Side-Chain Swaps in a Minibinder for a DsrE Family Protein

Starting design: MLSRREDENFFEAYIEQLEIFEEFAEEAKGGDEEDYEAFKKVVEKIRKELEENYGEEYRERLRRKA

Target, a DsrE family protein from Gammaproteobacteria: MLLGFATWIGSGAVHADANEQVASLLRAQSAPPGVVFEVVTGDPAGLRRVIPRIKGWVARLHARFPGLGIAVVSHGMEQFALQSSARDSRGEVHRQVRSLVRDEEVSLHVCGTFADWHGVPPESFPDYVGVSASGPAQLNDYEALGYVRIRL

Predicted structure:
Amino acid sequence: MLLGFATWIGSGAVHADANEQVASLLRAQSAPPGVVFEVVTGDPAGLRRVIPRIKGWVARLHARFPGLGIAVVSHGMEQFALQSSARDSRGEVHRQVRSLVRDEEVSLHVCGTFADWHGVPPESFPDYVGVSASGPAQLNDYEALGYVRIRL
Amino acid sequence: MLSRREDENFFEAYIEQLEIFEEFAEEAKGGDEEDYEAFKKVVEKIRKELEENYGEEYRERLRRKA
Repeated sequence: MLLGFATWIGSGAVHADANEQVASLLRAQSAPPGVVFEVVTGDPAGLRRVIPRIKGWVARLHARFPGLGIAVVSHGMEQFALQSSARDSRGEVHRQVRSLVRDEEVSLHVCGTFADWHGVPPESFPDYVGVSASGPAQLNDYEALGYVRIRL
Repeated sequence: MLSRREDENFFEAYIEQLEIFEEFAEEAKGGDEEDYEAFKKVVEKIRKELEENYGEEYRERLRRKA
């Protein structure tokens, strides 16, 4: 009888969640200078659930604001799913990322310093994945350009 | 060599990364021990990088939090 009762109480307590932030942008009179989605999780498999959400938001944002600049920066444990060596085992994530980059012209980055700390050289990532010197610094650079930063 | 502006940008970015993984570790405490240990290792690596690259700025930040 008591199903799903408490899961909605604590979410978004500090700031609006990503869904609400995207909805707010879609209602705005004019486009923001750009949107950057930040992915930082402790889950090596986290992109499987996050990338489909981003794909849905990108489609809606581009329908509302054709040509809107959109970027993704992944800098948690999930970023390592994008290594070339994981292309087969994480095939769905790689297909979706390629589609984001090629079909939606999304700029997608992983964190070079985080990779370096794990002994993963930048050459380990395929050509459709950008390797920024620092993921957090890349996010700050997008914000300096006026991009709206949305953390998932 | 990073410019002063790039250096400040990286310092704040590393502090943000540290705080995120400290929260992940705290949330895993008392739960999945493998996750807890993995997150603690990340926290240790970030703290080491902060000390090595931003020692004085980092120590000052720690004093303000204490």

The 66-residue binder lays two helices against the target. Its first helix runs past the target's Ala137 and Pro136 toward Arg149, Arg151 and a loop spanning Val40 to Gly42. Its second meets that loop and the target's helical Phe114 and Trp117. All structures and binding effects here come from computation rather than measurement.

Each candidate makes a swap in the binder and is compared with the incumbent, the best design so far. A swap carries forward only if its candidate ranks better.

1. Problem: The binder's Phe24, in the first helix, rests against the target's Val40, Thr41 and Gly42. What does F24Y do? Solution: The candidate ranks worse, and its placement on the target is uncertain. The added hydroxyl may lack room or a hydrogen-bond partner against this loop.

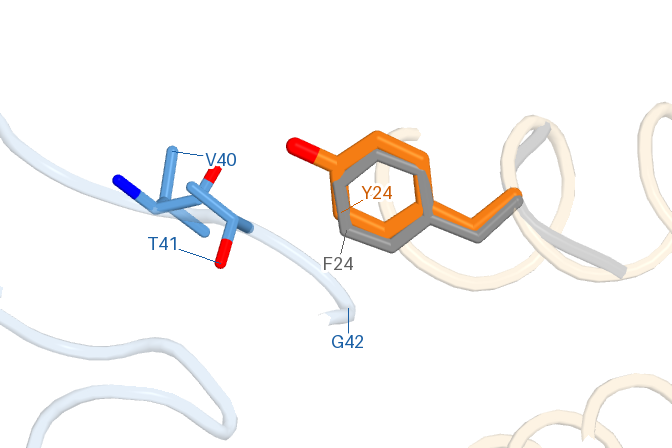
F24Y overlaid on the incumbent's pose near target Val40, Thr41 and Gly42, with the old side chain gray, the new one orange and target residues blue. These views use one predicted model apiece and draw its polar contacts as dashes; the text goes by what most predictions agree on, which may be fewer bonds.

2. Problem: In the second helix, Lys45 lies along the target's Trp117 and hydrogen-bonds to its backbone. How does K45F fare? Solution: It underperforms in silico, with no reliable binding arrangement. A rigid ring probably cannot follow Trp117 as lysine's flexible chain does, and it offers no hydrogen-bond donor.

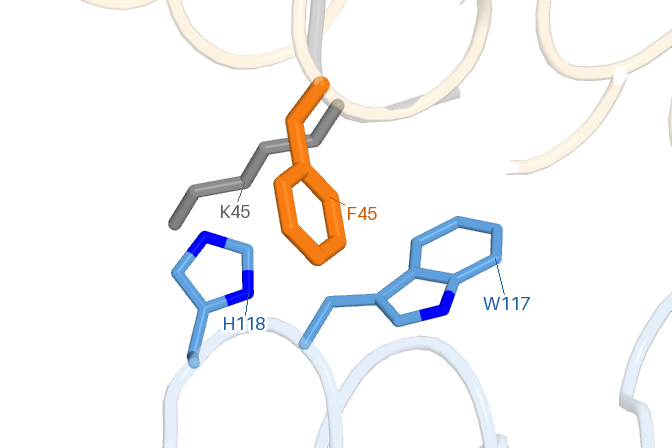
K45F overlaid on the incumbent's pose beside target Trp117 and His118.

3. Problem: Phe24 covers the target's Val40 to Gly42 loop with a single ring. What happens with the double ring of F24W? Solution: The ranking is worse, and the complex is poorly defined. Since tyrosine also falls behind, this spot seems to suit a ring no larger than phenylalanine's.

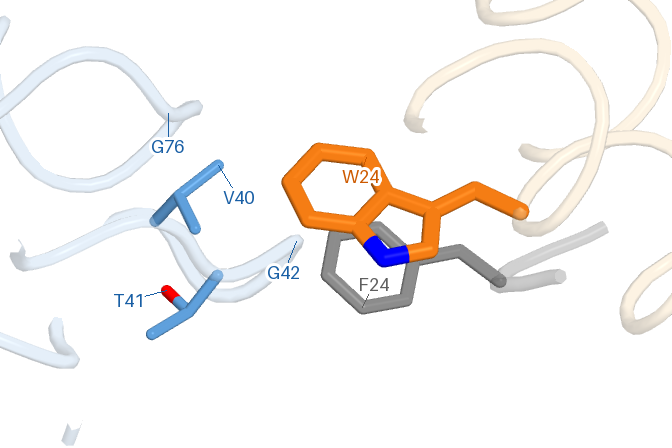
F24W with target Val40, Thr41, Gly42 and Gly76.

4. Problem: The first helix's Glu16 forms salt bridges with the target's Arg149 and Arg151, but sits near the like-charged target Glu38. How does E16W compare? Solution: It underperforms in silico and has no dependable pose. Losing the salt bridges likely costs more than removing the repulsion saves.

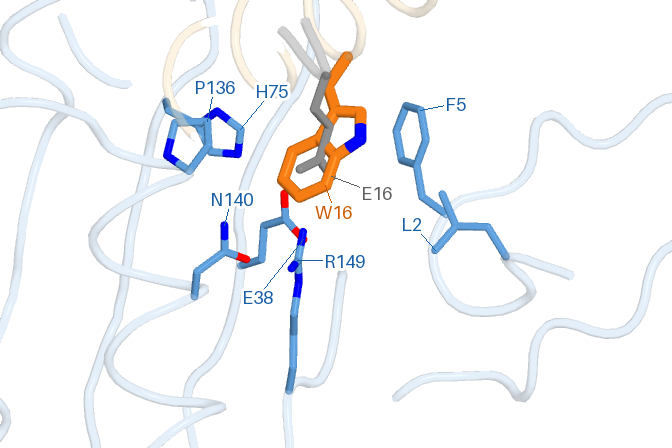
E16W among target residues including Glu38, His75, Pro136 and Arg149.

5. Problem: Phe39, in the binder's second helix, touches the target's Gly42. What follows from F39A? Solution: This candidate ranks worse, without a clear placement. A methyl group probably cannot reach the loop, and the missing ring may also loosen the binder's own packing.

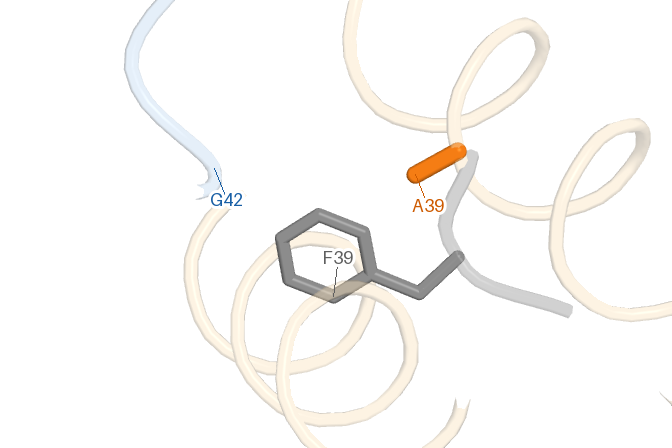
F39A beside target Gly42.

6. Problem: E16L puts a modest hydrocarbon where Glu16 pairs with the target's two strand arginines. How does it rank? Solution: Worse than the incumbent, with the docking left uncertain. Leucine and tryptophan differ greatly in size, so the lost negative charge is the likeliest shared cause.

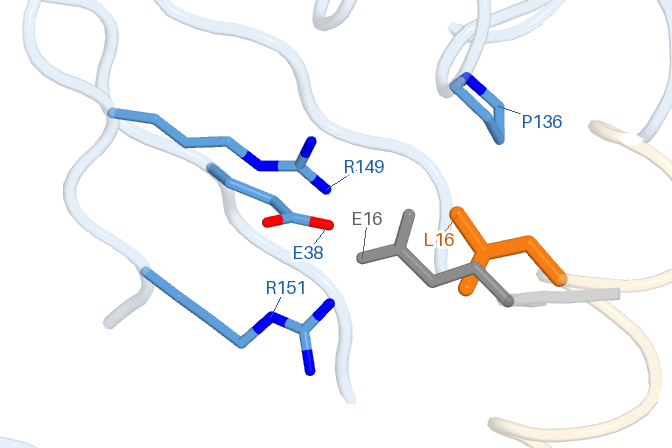
E16L with target Glu38, Pro136, Arg149 and Arg151.

7. Problem: Tyr14, in the first helix, leans on the target's Trp117. What is the effect of Y14L? Solution: The candidate underperforms in silico, and no trustworthy arrangement emerges. Leucine may be a poor substitute for a flat ring beside Trp117.

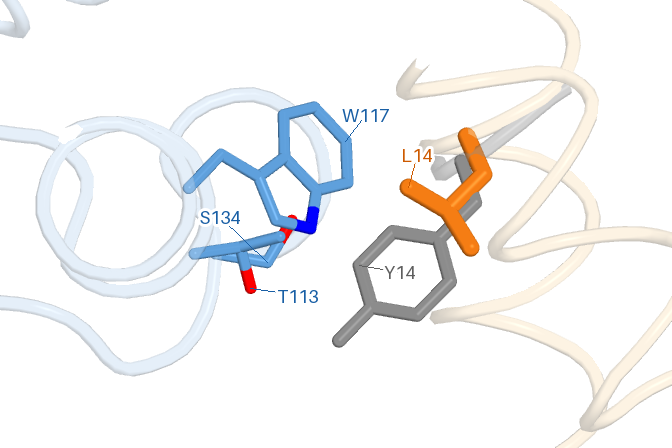
Y14L near target Thr113, Trp117 and Ser134.

8. Problem: The first helix's Ile20 nestles against the target's Val40 and Arg151. How does I20F do? Solution: It ranks worse, and its position on the target is unresolved. A ring may crowd a space that suits a compact aliphatic side chain.

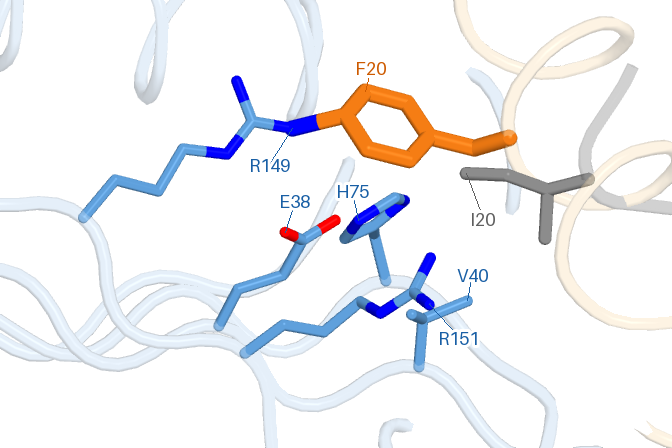
I20F with target Glu38, Val40, His75, Arg149 and Arg151.

9. Problem: Phe21, in the first helix, contacts the target's Met77 and Phe114. What does F21W bring? Solution: It outperforms in silico by a wide margin and becomes the incumbent. Trp21 keeps both contacts and also reaches the target's Val40, Gly42 and Gly76. Elsewhere, the binder's Phe39 gains target Met77, and its Glu16 no longer sits close to target Glu38. The larger ring probably fills space that the glycines leave open.

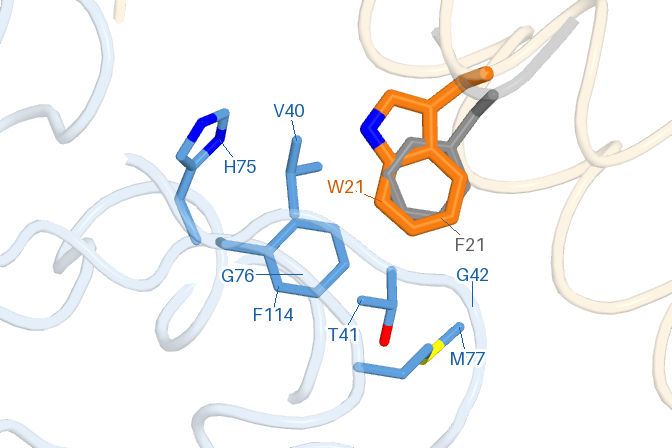
F21W among target residues including Val40, Gly42, Gly76, Met77 and Phe114.

10. Problem: With Trp21 in place, the binder's Ile20 still meets target Val40 and Arg151. What about I20Y? Solution: The candidate ranks far worse and lacks a credible pose. As with phenylalanine, an aromatic ring seems too bulky here.

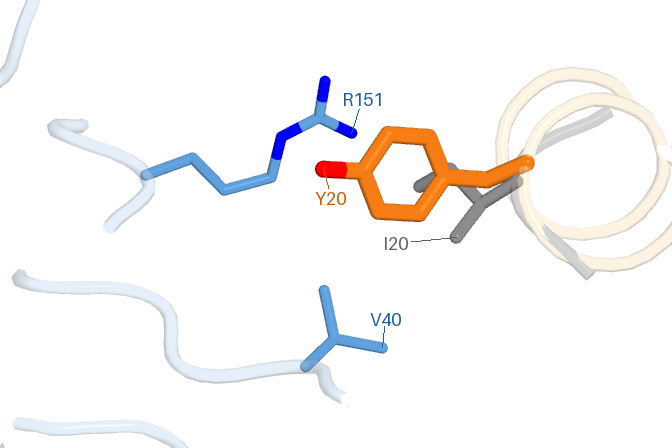
I20Y overlaid on the incumbent's pose near target Val40 and Arg151.

11. Problem: In the incumbent, Lys45 rests along the target's Trp117. How does K45M, similar in shape but uncharged, compare? Solution: It underperforms in silico, although Met45 still touches Trp117. The contacts do not explain the drop. Lysine's charged tip may help, perhaps by interacting with the aromatic ring.

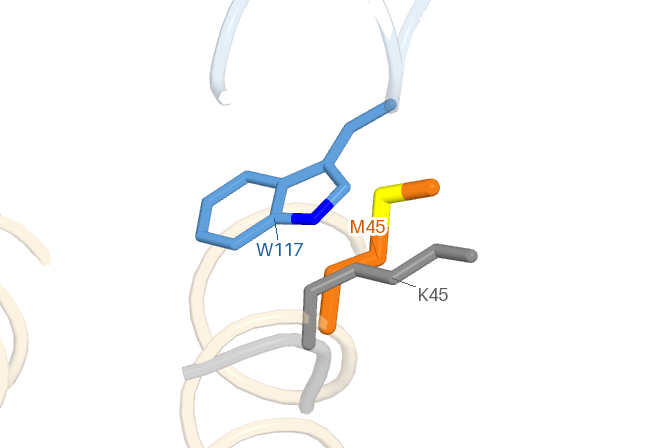
K45M beside target Trp117.

12. Problem: The binder's Trp21 spans target Val40, Gly42, Gly76, Met77 and Phe114. Where does W21L land? Solution: It ranks far worse, with no well-defined complex. Leucine presumably leaves much of this hollow empty, consistent with tryptophan's advantage over phenylalanine.

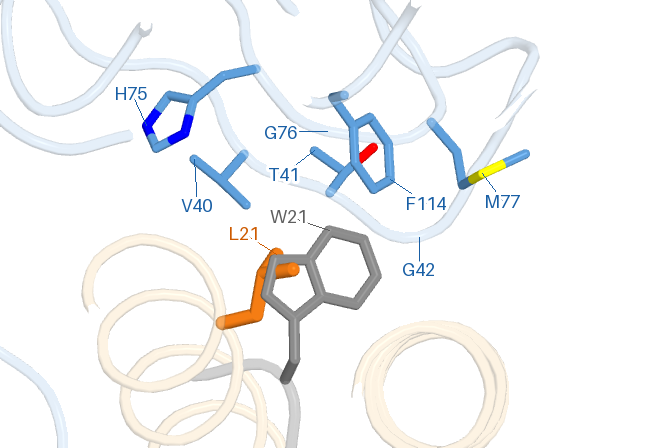
W21L among target residues including Val40, Gly42, Gly76, Met77 and Phe114.

13. Problem: Gln17, in the first helix, hydrogen-bonds to the target's His75 and touches its Pro136. What does Q17M do? Solution: This candidate ranks far better and takes over as the incumbent, now carrying F21W + Q17M. Met17 gives up the hydrogen bond, keeps Pro136 and adds target Trp117, while the binder's Phe24 regains contact with target Gly42. A flexible nonpolar chain likely suits the space between proline and tryptophan better than an amide does.

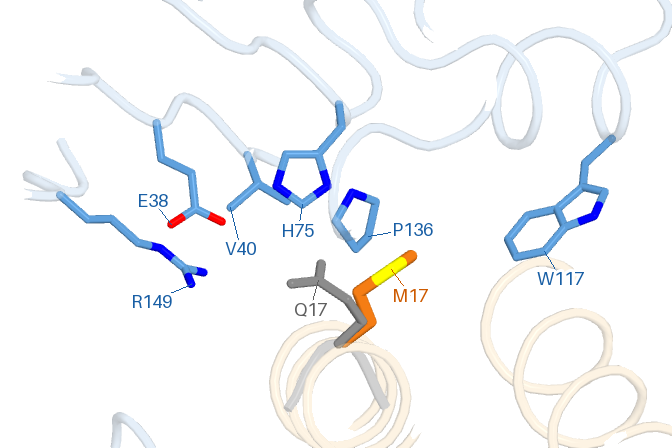
Q17M among target residues including His75, Trp117 and Pro136.

14. Problem: Lys45 still lies against the target's Trp117. How does the branched side chain of K45I fare? Solution: It underperforms badly in silico. Ile45 keeps Trp117, and the binder's Asn9 and Ala13 gain contacts around target Pro136, Ala137 and Asn140. However, binder Trp21, Phe39 and Val42 lose target Val40, Met77 and Phe114, respectively. Branching near the backbone may strain the helix and shift the binder, on top of the lost charge.

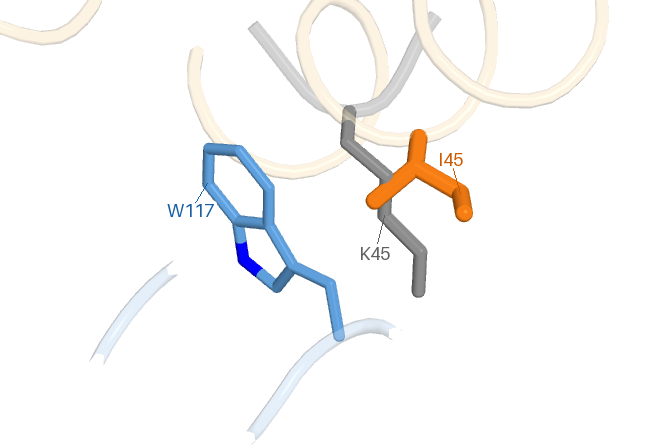
K45I beside target Trp117.

15. Problem: The first helix's Glu26 has no lasting contact with the target. Does the charge reversal E26R matter? Solution: The candidate ranks about the same, so the incumbent stays. Arg26 also makes no persistent contact, which probably explains the indifference.

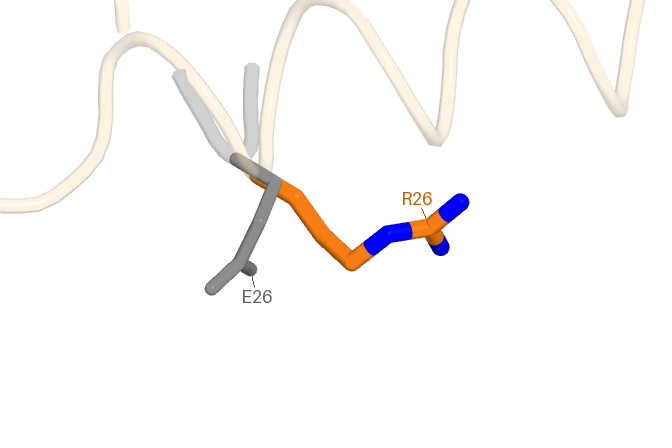
E26R, with no target residue near enough to draw.

16. Problem: K45V shortens the lysine that lines the target's Trp117. What results? Solution: The ranking is far worse. Val45 still touches Trp117 and binder Ala13 gains target Pro136, but binder Glu16 is again close to the like-charged target Glu38. Every replacement tried for Lys45 removes its charge and falls behind, and valine shares isoleucine's awkward branching for a helix.

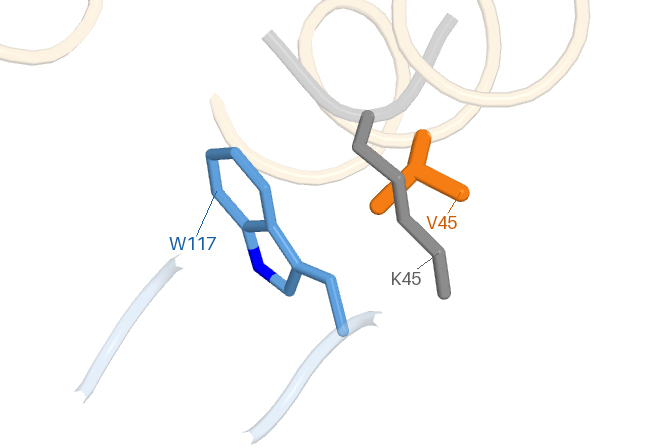
K45V beside target Trp117.

17. Problem: In this incumbent, Tyr14 only grazes the target's Thr113, Trp117 and Ser134. How does Y14H compare? Solution: It ranks roughly level and is not kept. His14 has no consistent target contact. The contrast with leucine may mean that a ring is enough, or that the position matters less once Trp21 and Met17 are present.

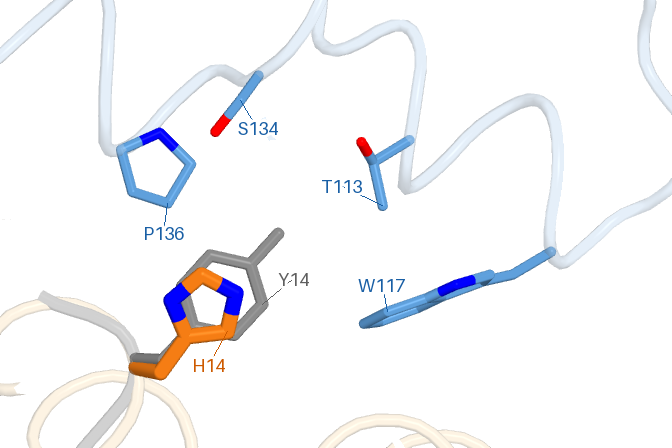
Y14H near target Thr113, Trp117, Ser134 and Pro136.

18. Problem: Glu19, in the first helix, holds no regular contact with the target. What does E19S change? Solution: Little, as the candidate ties approximately with the incumbent and is set aside. Ser19 makes no stable contact either, so the position appears to lie outside the interface.

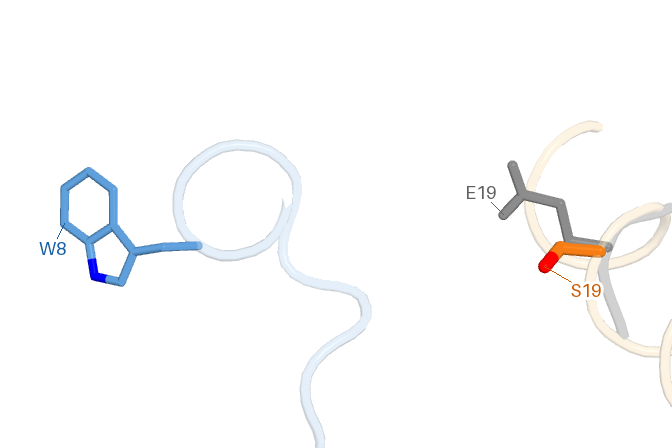
E19S with target Trp8.

19. Problem: Asn9, early in the first helix, shares a backbone hydrogen bond with the target's Asn140. How does N9W perform? Solution: It ranks about the same, leaving the incumbent in place. Trp9 rests against Asn140 instead, apparently trading one modest contact for another at the rim.

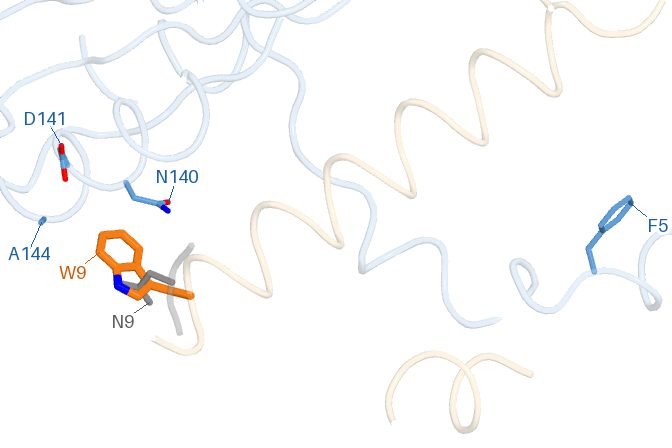
N9W with target Phe5, Asn140, Asp141 and Ala144.

The best design overall carries Q17M + F21W. It ranks far better than the start, and its interface is predicted with confidence.

Final design: MLSRREDENFFEAYIEMLEIWEEFAEEAKGGDEEDYEAFKKVVEKIRKELEENYGEEYRERLRRKA

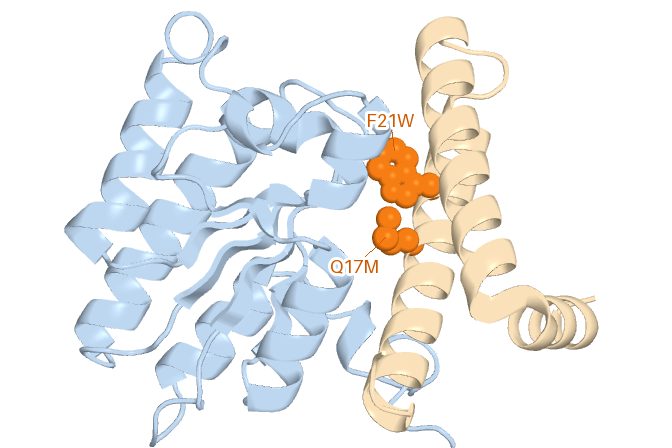
The final complex, with the target pale blue, the binder pale orange and the changed side chains, Met17 and Trp21, as orange spheres.

The predictions favor a well-filled nonpolar center on the binder's first helix. Position 21 does best with tryptophan, reaching from the target's Val40 and Gly42 to its Gly76, Met77 and Phe114. Position 17 prefers methionine to glutamine between target Trp117 and Pro136. Around this center, the favored binder residues are a compact Ile20 against target Val40, Phe24 on the same loop, and Phe39 against target Gly42 and Met77.

Two charged binder residues also appear to support predicted binding: Glu16, paired with target Arg149 and Arg151, and the long, flexible Lys45 along target Trp117. The binder's Phe10, Val42, Ile46 and Glu49 complete the modelled interface but remain untested, while positions 9, 19 and 26 tolerate the swaps tried and position 14 accepts histidine.

The predictions argue against aromatic rings at 20, larger rings at 24, smaller side chains at 21 or 39, leucine at 14, and nonpolar replacements for Glu16 or Lys45, especially isoleucine or valine at 45.